# Editing a minibinder against a GIN domain

The binder covered a surface of side-by-side strands and adjoining loops, where tyrosines and aliphatic side chains lay among arginines and acidic residues. The target was a putative auto-transporter adhesin head GIN domain-containing protein from Myxococcaceae, and the 91-residue minibinder met it with its first and fourth helices.

Target sequence: MRLGAREQGAGLPLLAAAWMSGCGFGHHLEGSGHSIEESRTTPVFDRLEVEDGIPAHVQVDPTRPHSVLIIGDDNLVARMRTDHDGDRLRVSFGGHGSVSWDSPNPLRVEVVVPSLEALERSGGGRTDVTGGVDANHFSVSASGGGAVLVRGLRAESVALSLSGGGYALLEGEARRMRLDLSGGSEVYAGGFASREAALESSGGGMASLRVSDTLRVNASGGSHVRVFGRPEMLEEDLSGGSSLTFE

Starting binder: MKLNITEDELTDISFFIVDFYNENKNPDADEEAVKRKLKELREELKKEFPEEKEYIDELIEKVLSKKRSYSNASFDAIQLLLESLKELREQ

All structures and binding outcomes here were computed, not measured. Each candidate was built on the current lead, initially the starting binder, and its edits were kept only if it took over. Residues cited below 100 belong to the binder, and those above 100 to the target.

## Gln15 and Trp79

With glutamine in place of Phe15 and tryptophan in place of Gln79, the binder was predicted to bind far less strongly. No reliable pose emerged. Phe15 had rested against Arg126, Asp128, Leu149 and Tyr167, and Gln79 against Ser208 and Phe228. Losing one ring or fitting in another could have been responsible.

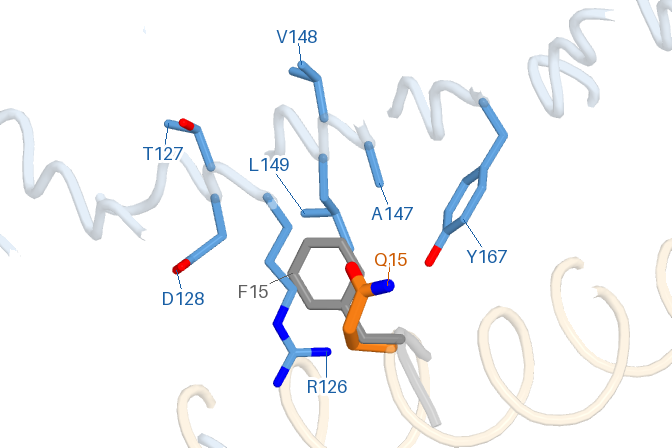
Gln15 overlaid on the earlier pose near Arg126, Leu149 and Tyr167, with the old side chain gray, the new orange and target residues blue. Dashes in these pictures mark polar contacts in a single prediction; only those that persist from model to model count as bonds in the text.

## Val14 and Met78

Valine in place of Ser14 and methionine in place of Ile78 compromised predicted affinity. Ser14 had grazed Leu149, Arg151 and Leu169, whereas valine brushed only Leu169. Met78 still met Tyr188, but Phe15 lost Tyr167 and Val18 lost Leu169, suggesting looser packing along the first helix.

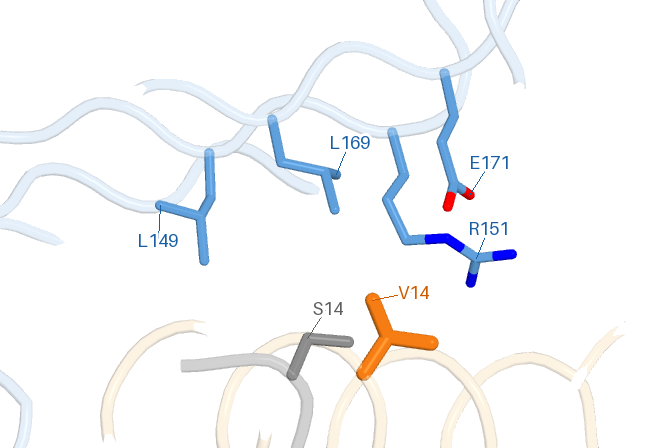
Valine in place of Ser14, with Leu149, Arg151 and Leu169.

## Ala18 and Tyr76

With alanine in place of Val18 and tyrosine in place of Asp76, computed affinity fell steeply. The complex could not be modelled dependably. Alanine probably underfilled valine's space among Tyr167, Leu169 and Tyr188, while tyrosine could not reproduce aspartate's salt bridge to Arg226.

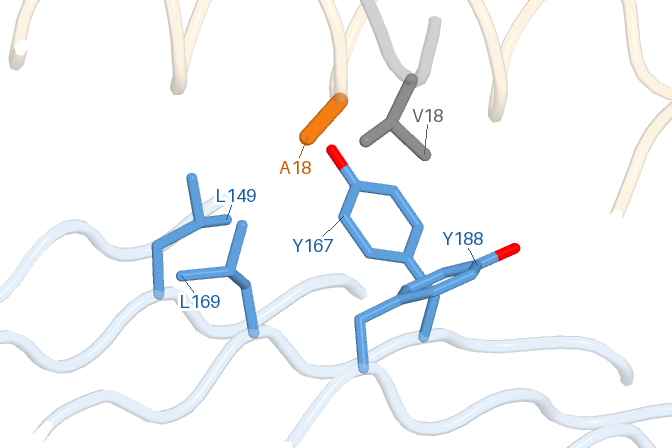
Alanine in place of Val18, with Tyr167, Leu169 and Tyr188.

## Tyr11 and Asp80

Tighter binding was computed for tyrosine in place of Thr11 and aspartate in place of Leu80, making this the current lead. Threonine had touched Asp128 and hydrogen-bonded to Arg151; tyrosine lay against Arg151 and Glu171. Leu80 had lacked a steady partner, but aspartate formed a salt bridge with Arg226. The binder shifted, and Asp8 and Asp12 paired with Arg151. Better charge matching plausibly contributed.

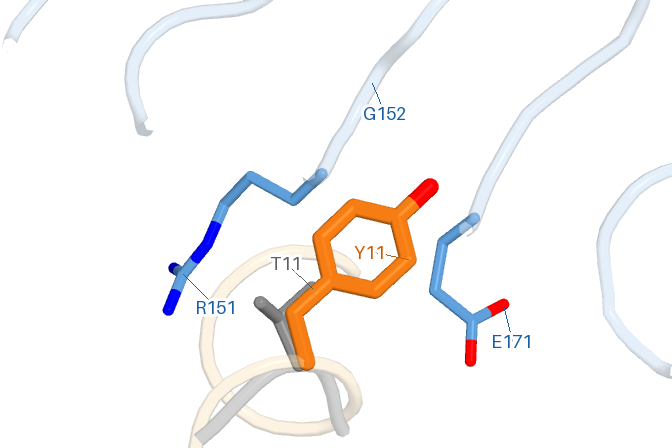
Tyrosine in place of Thr11 near Arg151 and Glu171, with the old binder overlaid on the new pose.

## Phe18 and Val79

By the model's reckoning, phenylalanine in place of Val18 and valine in place of Gln79 made a weaker binder than the current lead. Phe18 kept Leu169 and Tyr188 but lost Tyr167. Glutamine had hydrogen-bonded to Ser208 and touched Arg226 and Phe228, while Val79 held no steady contact. The pose moved, perhaps to accommodate the ring.

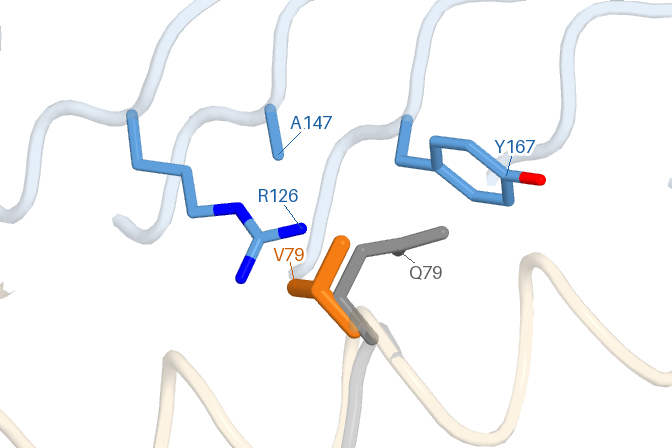
Valine in place of Gln79, with Arg126, Ala147 and Tyr167 drawn and the old binder overlaid on the new pose.

## His11 and Phe22

Given histidine in place of Tyr11 and phenylalanine in place of Asn22, the binder was expected to bind much less strongly. Its placement was uncertain. Histidine may have covered Arg151 and Glu171 less well, or phenylalanine may have crowded Tyr167, asparagine's former neighbor.

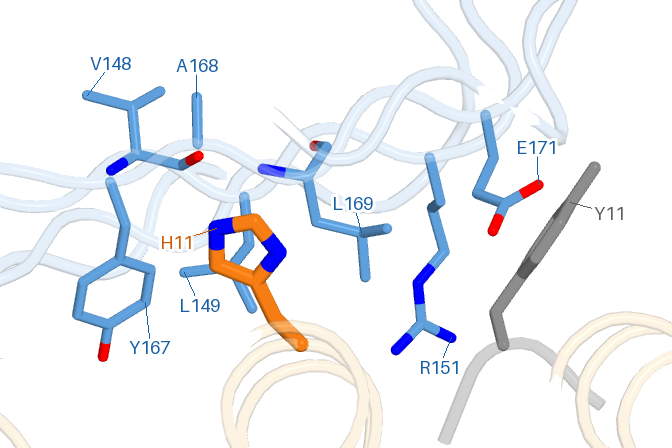
His11 overlaid on the earlier pose near Arg151 and Glu171.

## Ser75 and Asp83

Serine in place of Phe75 and aspartate in place of Glu83 severely compromised modelled affinity. No convincing complex formed. Serine could hardly replace a ring spanning Glu186, Tyr188, Met206, Ala207, Ser208 and His224. Glu83 had touched Phe228 and paired with Arg210, which the shorter aspartate might not reach.

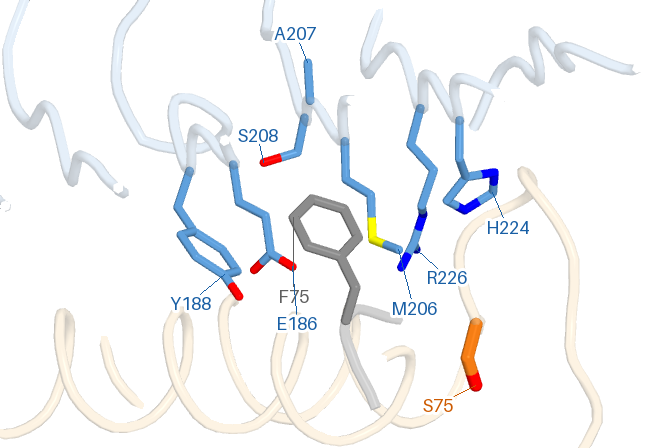
Ser75 overlaid on the earlier pose near Tyr188, Met206 and His224.

## Asn19 and Lys79

With asparagine in place of Asp19 and lysine in place of Gln79, predicted affinity dropped sharply. The pose was unresolved. Asp19 had paired with Arg126 and hydrogen-bonded to Tyr167. Asparagine removed that negative charge, while lysine brought a probably unwelcome positive one near Arg226.

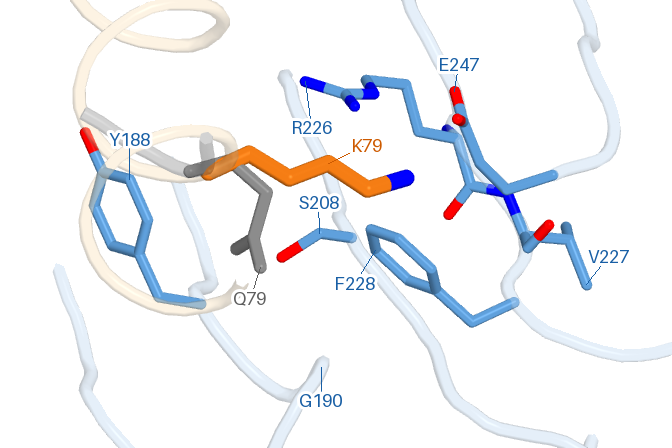
Lys79 overlaid on the earlier pose near Ser208, Arg226 and Phe228.

## Thr11 and Gln22

Weaker binding was computed for threonine in place of Tyr11 and glutamine in place of Asn22. Threonine hydrogen-bonded to Arg151 but lost Glu171, and the Asp12 salt bridge disappeared. Gln22 kept Tyr167 and added a hydrogen bond to Glu186, apparently too little to compensate.

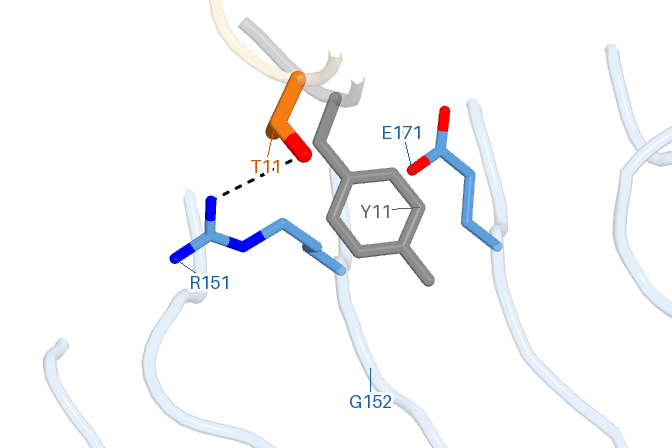
Threonine in place of Tyr11, with Arg151 and Glu171.

## Glu22 and Met75

The model judged glutamate in place of Asn22 and methionine in place of Phe75 far weaker than the current lead. It found no trustworthy pose. Glutamate may have been repelled by Glu186, and flexible methionine lacked the flat face phenylalanine had presented around Tyr188 and Met206.

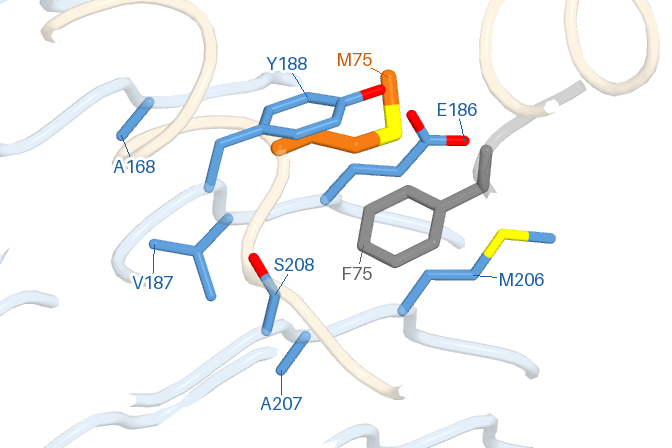
Met75 overlaid on the earlier pose near Glu186, Tyr188 and Met206.

## Ala19 and Leu22

With alanine in place of Asp19 and leucine in place of Asn22, the binder was predicted to hold far less tightly. Docking was inconclusive. Alanine could supply neither the Arg126 salt bridge nor the Tyr167 hydrogen bond, and leucine's own effect beside Tyr167 remained unknown.

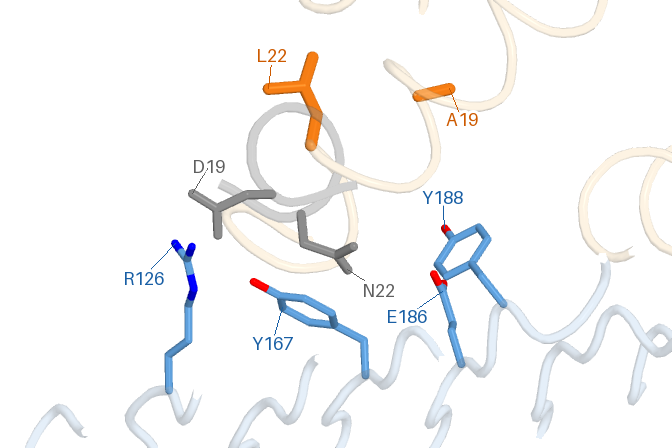
Ala19 and Leu22 overlaid on the earlier pose near Arg126, Tyr167 and Glu186.

## Asn11 and Leu15

Asparagine in place of Tyr11 and leucine in place of Phe15 greatly reduced predicted affinity. Asn11 retained only Arg151. Leu15 retained Leu149 but surrendered Asp128, Arg151 and Leu169. Asp8 and Asp12 also lost their salt bridges, suggesting that the rings had helped seat this helix.

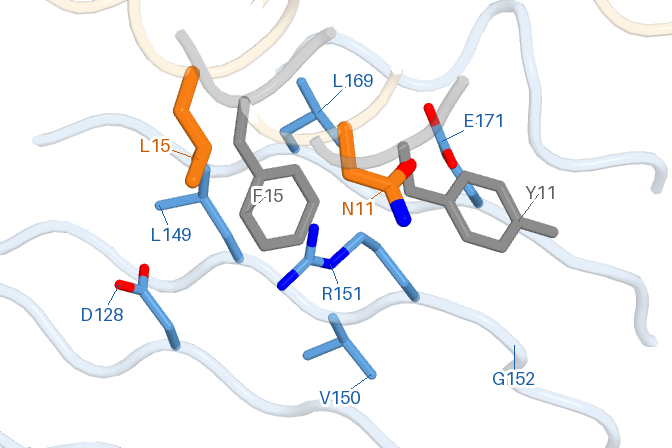
Asn11 and Leu15, with Asp128, Leu149, Arg151 and Glu171.

## Phe21 and Pro75

As a result of phenylalanine in place of Tyr21 and proline in place of Phe75, modelled affinity plunged. Tyr21 had touched Tyr188 and hydrogen-bonded to Glu186; lacking the hydroxyl, Phe21 had no lasting contact in the shifted pose. Proline kept only Tyr188 and Met206 and may have distorted the fourth helix.

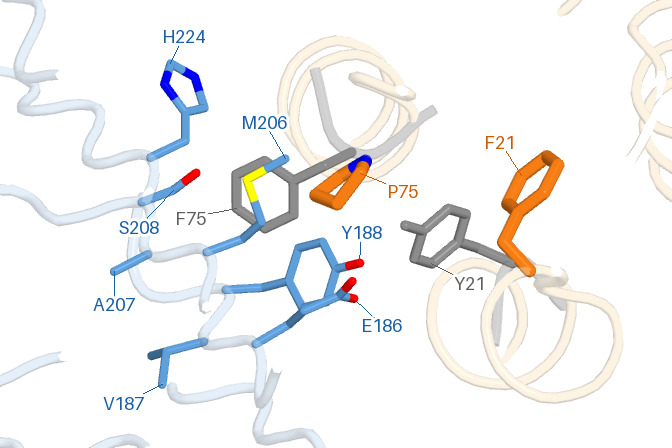
Phe21 and Pro75, with Glu186, Tyr188 and Met206.

## Phe11 and Ser80

Much weaker binding was computed for phenylalanine in place of Tyr11 and serine in place of Asp80. No credible pose was found. The edits removed tyrosine's hydroxyl and the charge that had paired with Arg226, and either loss might have mattered.

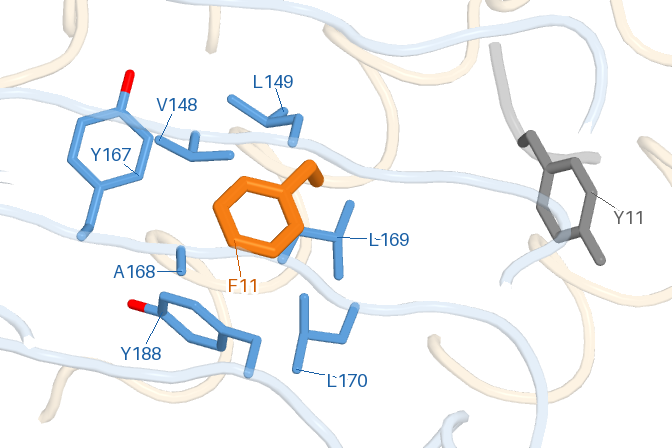
Phe11 overlaid on the earlier pose near Leu149, Tyr167 and Leu169.

## Ile11 and Asp25

By the model's estimate, isoleucine in place of Tyr11 and aspartate in place of Lys25 fell far short of the current lead. The binding arrangement was unclear. Isoleucine removed the ring beside Arg151, and aspartate likely turned lysine's attraction to Glu186 into repulsion.

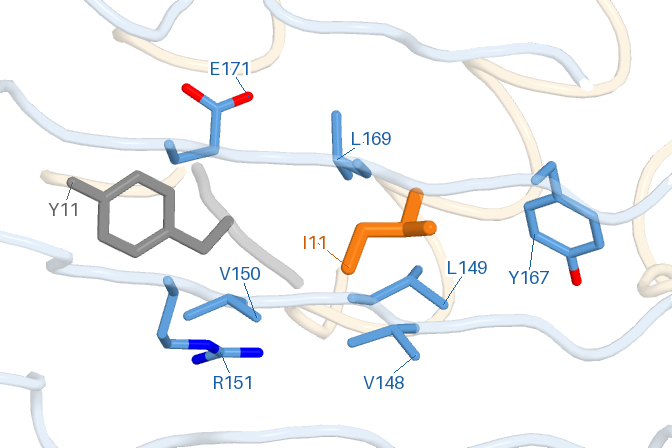
Ile11 overlaid on the earlier pose near Leu149, Arg151 and Glu171.

## His21 and Met22

With histidine in place of Tyr21 and methionine in place of Asn22, the binder was predicted to bind more strongly and became the current lead. Histidine preserved the hydrogen bond to Glu186 but gave up tyrosine's packing. Methionine reached Glu186 as well as Tyr167, perhaps helped by its length and flexibility. As the pose adjusted, Tyr11 gained Leu149, and Phe15 exchanged Arg151 and Leu169 for Arg126 and Tyr167.

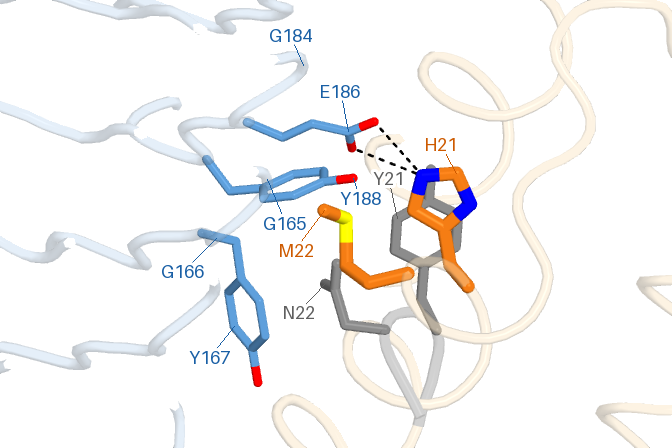
His21 and Met22, with Tyr167, Glu186 and Tyr188.

## Val71 and Val79

Valine in place of both Ser71 and Gln79 boosted predicted affinity, and this candidate became the current lead. Unlike serine, Val71 made steady contact with Met206, a suitably nonpolar partner. Val79 gave up glutamine's hydrogen bond but nestled against Tyr188, Ser208, Arg226 and Phe228. In the shifted pose, Tyr11 hydrogen-bonded to the Val150 backbone. Val79 had fared worse alongside Phe18, so its value may have depended on context.

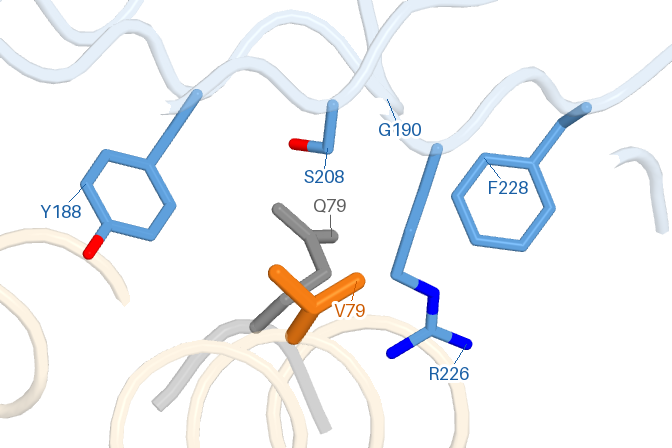
Valine in place of Gln79, with Tyr188, Ser208, Arg226 and Phe228.

## Phe18 and Lys36

With phenylalanine in place of Val18 and lysine in place of Arg36, computed affinity decreased. Neither residue at 36 engaged the target steadily. Phe18 added Leu149, Ala168 and Leu169 to valine's contacts, but the binder moved: Tyr11 lost Leu149, Leu169 and its Val150 hydrogen bond, and Arg68 approached the like-charged Arg226. The ring seemingly gained contacts at its neighbors' expense.

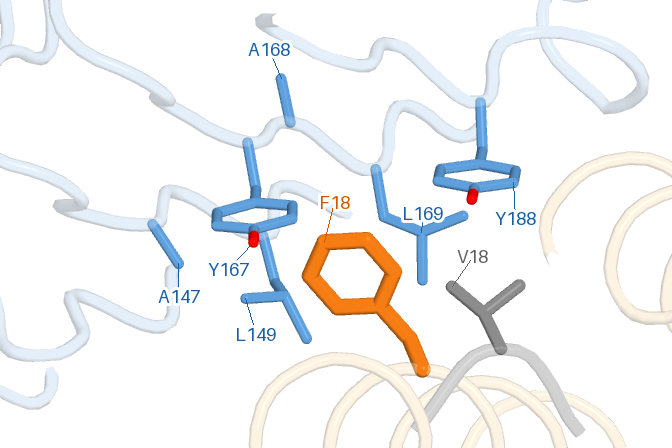
Phenylalanine in place of Val18, with Leu149, Tyr167, Leu169 and Tyr188.

## What the target wanted

The best design carried Tyr11, His21, Met22, Val71, Val79 and Asp80. It was predicted to bind far more strongly than the starting binder, with a confidently modelled interface.

Final binder: MKLNITEDELYDISFFIVDFHMENKNPDADEEAVKRKLKELREELKKEFPEEKEYIDELIEKVLSKKRSYVNASFDAIVDLLESLKELREQ

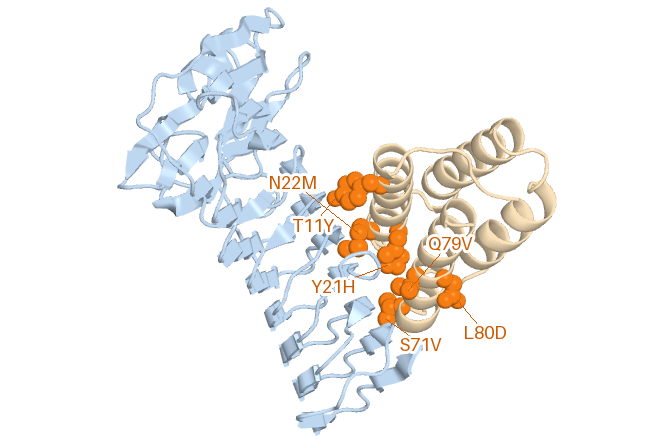
The final complex, with the target pale blue, the binder pale orange and changed side chains as orange spheres.

Because edits came in pairs, individual preferences remained inferences. The predictions favored three aromatic anchors: Tyr11 near Leu149 and Arg151, Phe15 against Arg126 and Leu149, and Phe75 across Tyr188, Met206 and His224. Around these, they favored compact valines at 18, 71 and 79, a hydrogen-bonding side chain at 21 and flexible methionine at 22.

They also favored complementary charges: Asp8 and Asp12 for Arg151, Asp19 for Arg126, Asp76 and Asp80 for Arg226, Glu83 for Arg210, and Lys25 for Glu186. They argued against shrinking the anchors, using alanine or phenylalanine at 18, putting lysine or tryptophan at 79, removing paired charges, or placing acids near Glu186.